Student: Which surface of the target does the binder cover? The target is a bacterial TetR family transcriptional regulator, and the binder is a 63-residue minibinder.

Target sequence: MARLQKSLEKKDRLLQATISLVNNNGFHAAPMSKIAKMAQVSPATIYLYFENKQDLVNQAYLNVKADFTSYIFKSETAHLPLKTAFERIWRAIFNYKLANRANALFLAQCDSTPMIDKTIRNQGIKHLEPLLELWEKGKKENLIKPLSNYLLYGFTINPIAFLILMDERGSYQINNTIIDQAFETAWQSIKV

Starting binder sequence: MKKKKKSKKEKEAEELEERFDELMFEEVRKFRKINPDDKEEIFKFAEKLEEKYYKRLEEFKKS

Predicted structure:
Amino acid sequence: MARLQKSLEKKDRLLQATISLVNNNGFHAAPMSKIAKMAQVSPATIYLYFENKQDLVNQAYLNVKADFTSYIFKSETAHLPLKTAFERIWRAIFNYKLANRANALFLAQCDSTPMIDKTIRNQGIKHLEPLLELWEKGKKENLIKPLSNYLLYGFTINPIAFLILMDERGSYQINNTIIDQAFETAWQSIKV
Amino acid sequence: MKKKKKSKKEKEAEELEERFDELMFEEVRKFRKINPDDKEEIFKFAEKLEEKYYKRLEEFKKS
């Protein structure tokens, strides 16, 4: 038990260090010596547990994806009215990204560059299945416009990242009123 | 603001370190195939190899 727990702690520290260095320096400028130093482990530990740098980044991505989806789908929404179910998921996404900015940035970089291979990326997309199923239900019940998942995501979820970025830059201050307005705008953009 | 420019030597050192990282993964992977269940021996091999590449990198930086 204690040795397994210590090994899991070292692996977690390595994944977090990888996220931080990739965010700040990019994939190519994240040498193993810096990752190990930040994680407070011997560099040899990296080579013991990972097959290559791509494996390390892939596992970091899947770890963050699991954390994200565990958070946003924690509450059961299947018996709620459609708008209420969508609002809970939408606010969970907003709250996660606001509270976990390093993870959110890392996911955005993985999605916008060829850093993650298609197989791993496809595994990540399937974690969003409960949201995709909610949208399909809404279309079948004539509550949501019959738009592609790309458009639904683009008009409702993507703007969250923009708002958070503007808040970080000091260009736009996020408060509960703004969050309420953002959700209602997102809902109005896709409702029938 | 003021940007620090990397010298040619610093860029070459970064490239060398990246190549050493790739070699480290490859060599440890090969060693693990031969010694699949000896985690302690794999770790000792990786430590010795890392020390060797670290010394080579430091010598390059100082040359």

Tutor: It covers the target's short helix from Pro43 to Leu48, the stretch from Phe50 to Lys53 that follows, and a neighbouring patch around Pro31, Met32 and Ser33. The binder's first helix runs across that patch and the target's Tyr47, while its second lies against the target's Pro43, Ala44 and Leu48. Every structure and binding outcome here is a computer prediction, not a measurement.

Student: Each mutation is in the binder, and each mutant is compared with the working design, the best so far. Would changing phenylalanine 25 to methionine and glutamate 50 to glycine make it bind less well?

Tutor: Yes, it is predicted to bind far less well. The binder's Phe25, on the first helix, nestles among the target's Met32, Ile46, Tyr47 and Phe50 through Lys53. Glu50, on the second, rests against the target's Pro43. The mutant cannot be placed reliably, so its contacts are unknown. Methionine lacks a flat ring and glycine tends to loosen helices, so either could be responsible.

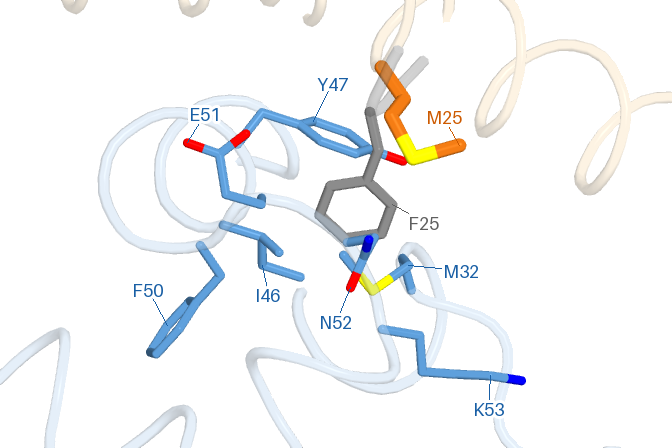
Phenylalanine 25 to methionine near the target's Met32, Ile46, Tyr47 and Phe50 through Lys53, with the old side chain gray, the new one orange and target residues blue. These views use one predicted model apiece and draw its polar contacts as dashes; the description keeps to bonds found in a majority of the models.

Student: Is predicted binding lower or higher after arginine 19 to lysine?

Tutor: Neither; it is essentially the same. Both side chains are positive, and neither keeps a steady hold on the target from this spot on the first helix. The binder's Lys39 loses its contact with the target's Leu48, at no apparent cost.

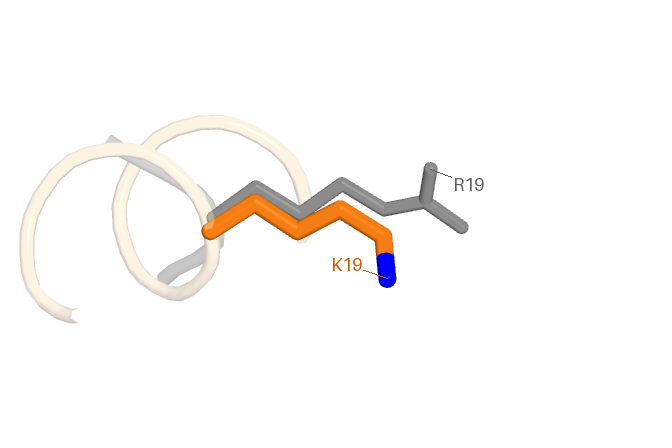
Arginine 19 to lysine, with no target residue near enough to draw.

Student: What's the binding outcome of phenylalanine 25 to tryptophan with arginine 29 to phenylalanine?

Tutor: A large predicted reduction, with no dependable binding arrangement. Tryptophan may be too bulky for the space Phe25 fills. The binder's Arg29 also donates a hydrogen bond to the backbone of the target's Glu51, which a phenylalanine side chain cannot do. The two effects can't be separated here.

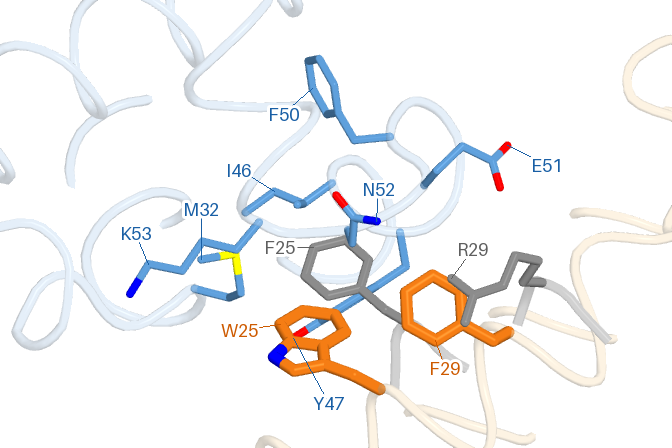
Phenylalanine 25 to tryptophan and arginine 29 to phenylalanine, laid onto the working design's pose near the target's Met32, Tyr47 and Glu51.

Student: Does glutamate 17 to valine with phenylalanine 25 to glutamine hurt or help?

Tutor: It hurts predicted binding, and the mutant's position is uncertain. The binder's Glu17 lies against the target's Pro31 and hydrogen-bonds to Ser33. Valine cannot make that bond, and glutamine puts a polar amide where a nonpolar ring sat. Either or both may matter.

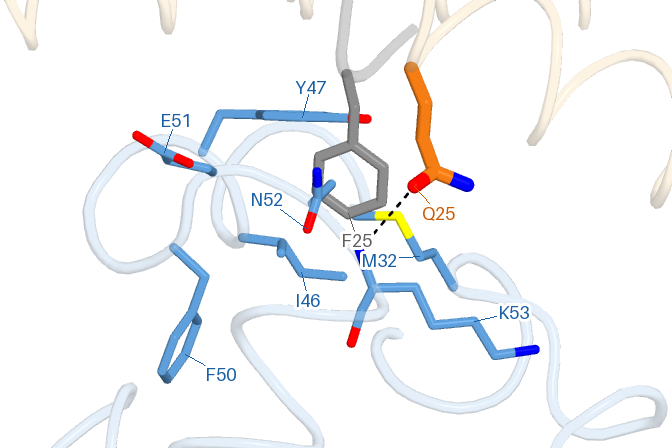
Phenylalanine 25 to glutamine among the target's Met32, Ile46, Tyr47 and Phe50 through Lys53.

Student: Is it correct to say that the lysine 62 to asparagine mutant outperforms the working design?

Tutor: Incorrect; predicted performance is on par. This position at the end of the second helix has no lasting contact with the target before or after, which probably explains why losing the charge matters little.

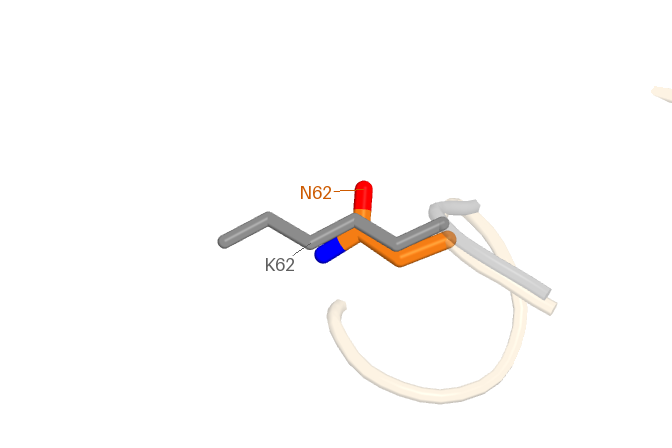
Lysine 62 to asparagine, with no target residue close enough to show.

Student: Does the glutamate 40 to aspartate mutant bind more tightly?

Tutor: No, computed binding is essentially unchanged. The mutation shortens an acidic side chain on the second helix, and neither version consistently reaches the target.

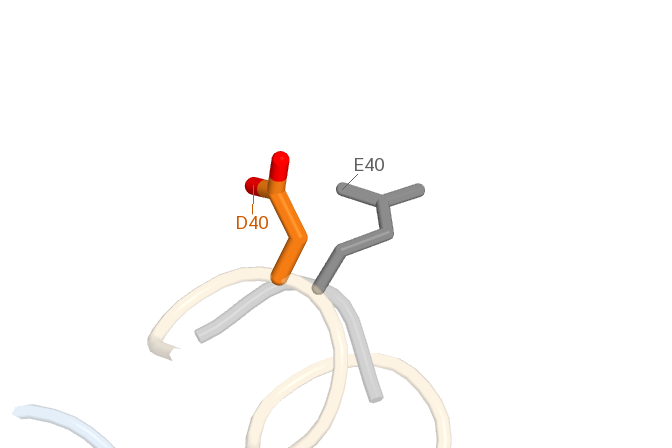
Glutamate 40 to aspartate, with no target residue within drawing range.

Student: Would glutamate 17 to aspartate with glutamate 50 to alanine bind less well than the working design?

Tutor: Yes, far less well in the prediction, which finds no trustworthy placement. Aspartate keeps the charge but is a carbon shorter, so it may fall short of the target's Ser33. Alanine offers less surface to the target's Pro43. Neither mutation can be blamed alone.

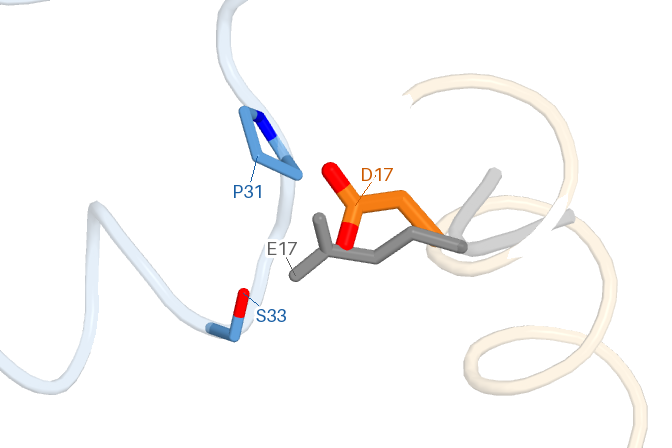
Glutamate 17 to aspartate beside the target's Pro31 and Ser33.

Student: Is binding lower or higher after glutamate 17 to phenylalanine?

Tutor: It is predicted to be much lower, and how the mutant would sit is unclear. This time the change at 17 stands alone. A ring could in principle lie against the target's Pro31, but it cannot replace the hydrogen bond to Ser33. Together with the valine and aspartate mutants, this suggests a need for both reach and a polar tip.

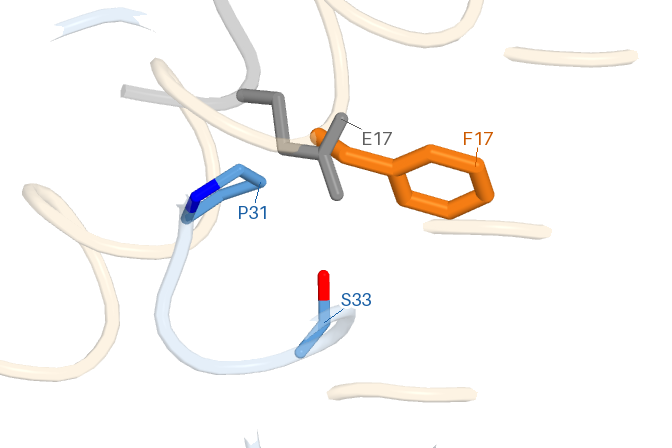
Glutamate 17 to phenylalanine next to the target's Pro31 and Ser33.

Student: What's the outcome of aspartate 21 to glycine?

Tutor: A large reduction in predicted binding, with no reliable complex. The binder's Asp21, on the first helix, touches the target's Met32 and hydrogen-bonds to both its backbone and Tyr47. It thus bridges two parts of the site. Glycine removes that bridge and may also weaken the helix.

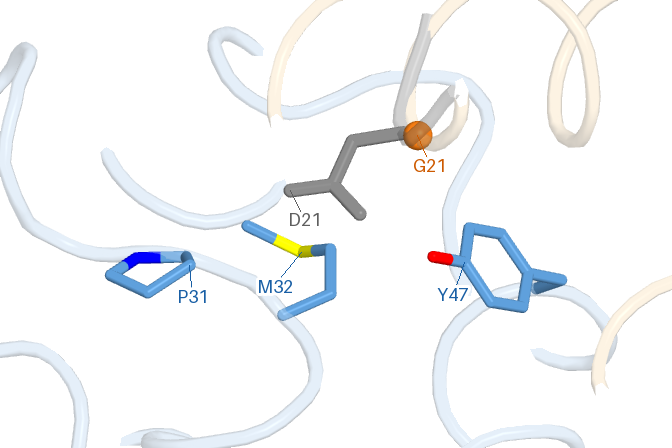
Aspartate 21 to glycine, laid onto the working design's pose near the target's Pro31, Met32 and Tyr47.

Student: Does aspartate 21 to valine with phenylalanine 25 to tyrosine hurt or help?

Tutor: It is expected to hurt, and the mutant's placement is again doubtful. Valine, like glycine, cannot supply the side-chain hydrogen bonds of Asp21. Tyrosine keeps the ring at 25 but adds a hydroxyl that needs room and a partner. Since the valine could explain the loss by itself, tyrosine's own effect is unknown.

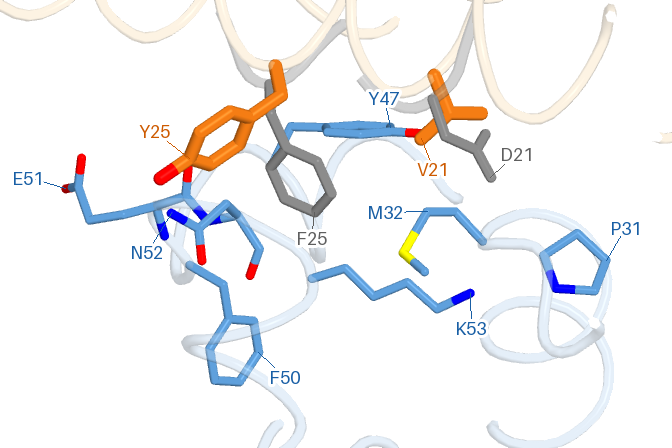
Aspartate 21 to valine and phenylalanine 25 to tyrosine, laid onto the working design's pose near the target's Pro31, Met32, Tyr47 and Phe50 through Lys53.

Student: Is it correct that the phenylalanine 43 to leucine mutant outperforms the working design?

Tutor: Correct; it is predicted to bind better, and it becomes the working design. On the second helix, the binder's Phe43 touches the target's Ser42 and Ala44, while leucine keeps only Ala44. Those contacts don't explain the gain. Perhaps a smaller, helix-friendly side chain sits more easily there.

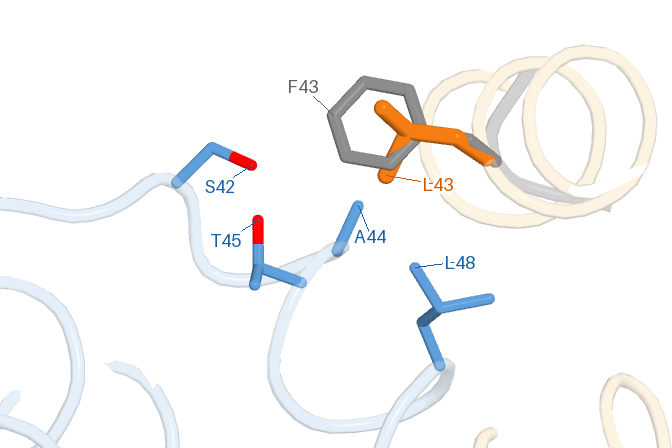
Phenylalanine 43 to leucine near the target's Ser42, Ala44, Thr45 and Leu48.

Student: Does adding lysine 39 to glutamate and glutamate 50 to valine make it bind more tightly?

Tutor: Yes, modelled binding is tighter, and both mutations join Leu43 in the working design. The binder's residue 39 leans on the target's Leu48 with either charge. Glu50 touches only the target's Pro43, whereas Val50 also reaches Ala44 and Tyr47. Elsewhere, the binder's Arg32 gains a hydrogen bond to the target's Leu48 backbone, and its Tyr54 meets Pro43.

Valine plausibly suits this nonpolar patch, with more bulk than the earlier glycine or alanine. Still, every change at 50 comes with a partner, so valine can't take sole credit.

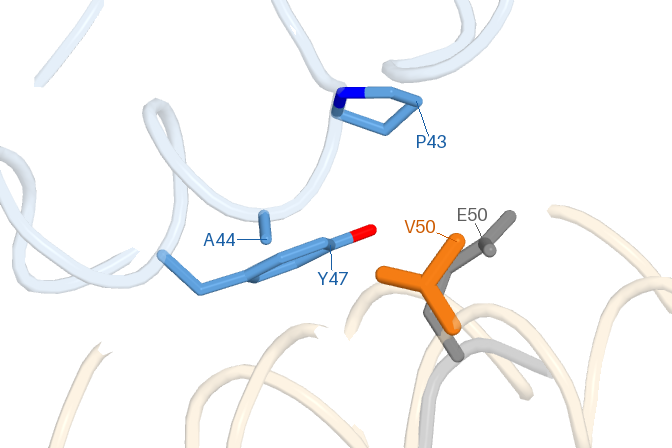
Glutamate 50 to valine against the target's Pro43, Ala44 and Tyr47.

Student: Would the isoleucine 42 to valine mutant bind less well?

Tutor: Yes, it is predicted to bind far less well, with no convincing position on the target. The binder's Ile42, on the second helix, presses against the target's Leu48. Valine is only one carbon smaller, but that may leave a gap there or disturb the packing between the binder's helices.

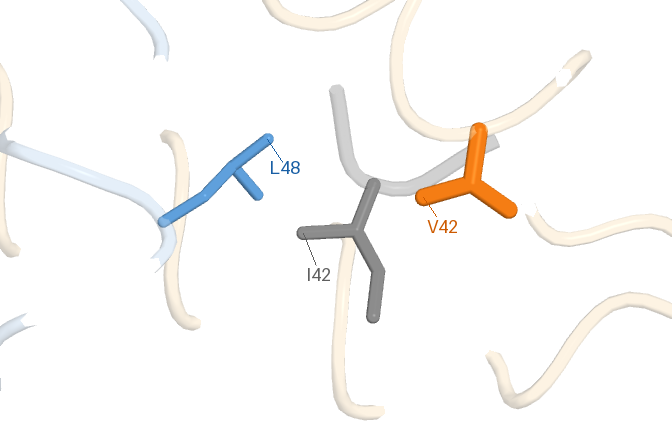
Isoleucine 42 to valine beside the target's Leu48.

Student: Is binding lower or higher after methionine 24 to phenylalanine?

Tutor: Much lower, by prediction. Both side chains lie against the target's Tyr47 from the first helix, so the contacts don't account for the drop. Flexible methionine may fit a space that a rigid ring strains.

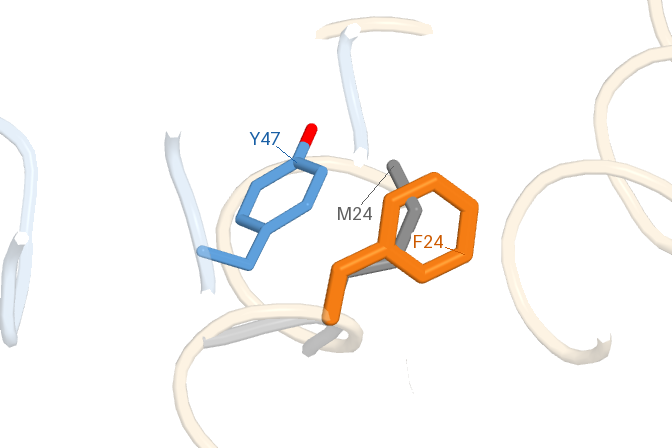
Methionine 24 to phenylalanine beside the target's Tyr47.

Student: What's the binding outcome of glutamate 18 to leucine?

Tutor: A predicted improvement, so it enters the working design. The binder's Glu18, on the first helix, hydrogen-bonds to the target's His28 in the starting design but by now only grazes it. Leucine instead settles against the target's Pro31. A nonpolar contact with the proline ring probably offers more than that marginal polar one.

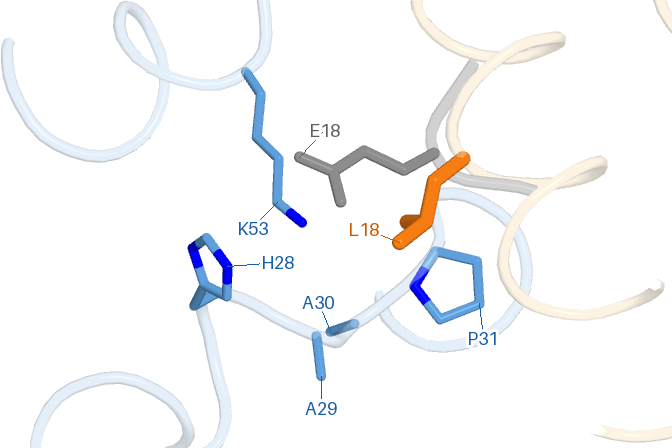
Glutamate 18 to leucine near the target's His28, Ala29, Ala30, Pro31 and Lys53.

Student: Which design comes out best, and what does this target want from a binder?

Tutor: The best carries Leu18, Glu39, Leu43 and Val50. It is predicted to bind far better than the start, with a confidently modelled interface.

Its sequence is: MKKKKKSKKEKEAEELELRFDELMFEEVRKFRKINPDDEEEILKFAEKLVEKYYKRLEEFKKS

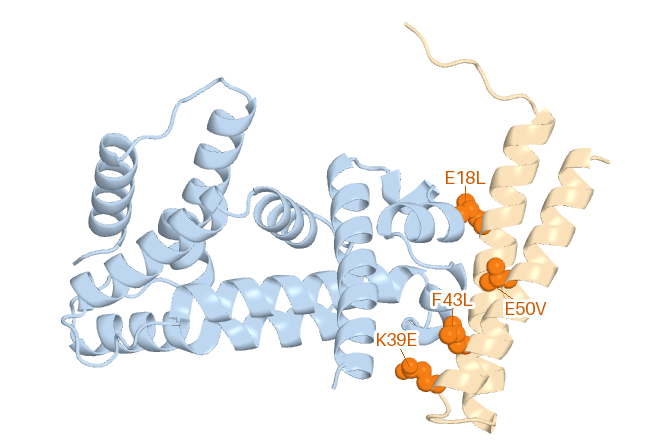
The final complex, with the target pale blue, the binder pale orange and side chains that differ from the start as orange spheres.

Tutor: On the binder's first helix, the predictions favor Glu17 reaching the target's Ser33, Asp21 bridging Met32 and Tyr47, leucine at 18 against Pro31, and flexible Met24 against Tyr47. They also favor keeping the broadly engaged Phe25 and the backbone-binding Arg29, though neither is ever changed alone.

On the second helix, they favor aliphatic side chains: Ile42 against the target's Leu48, Leu43 by Ala44, and Val50, in company with Glu39, over Pro43, Ala44 and Tyr47. The binder's positions 19, 40 and 62 tolerate the mild swaps tried. The predictions argue against removing the hydrogen-bonding groups at 17 and 21, putting a rigid ring at 24, or trimming the side chain at 42.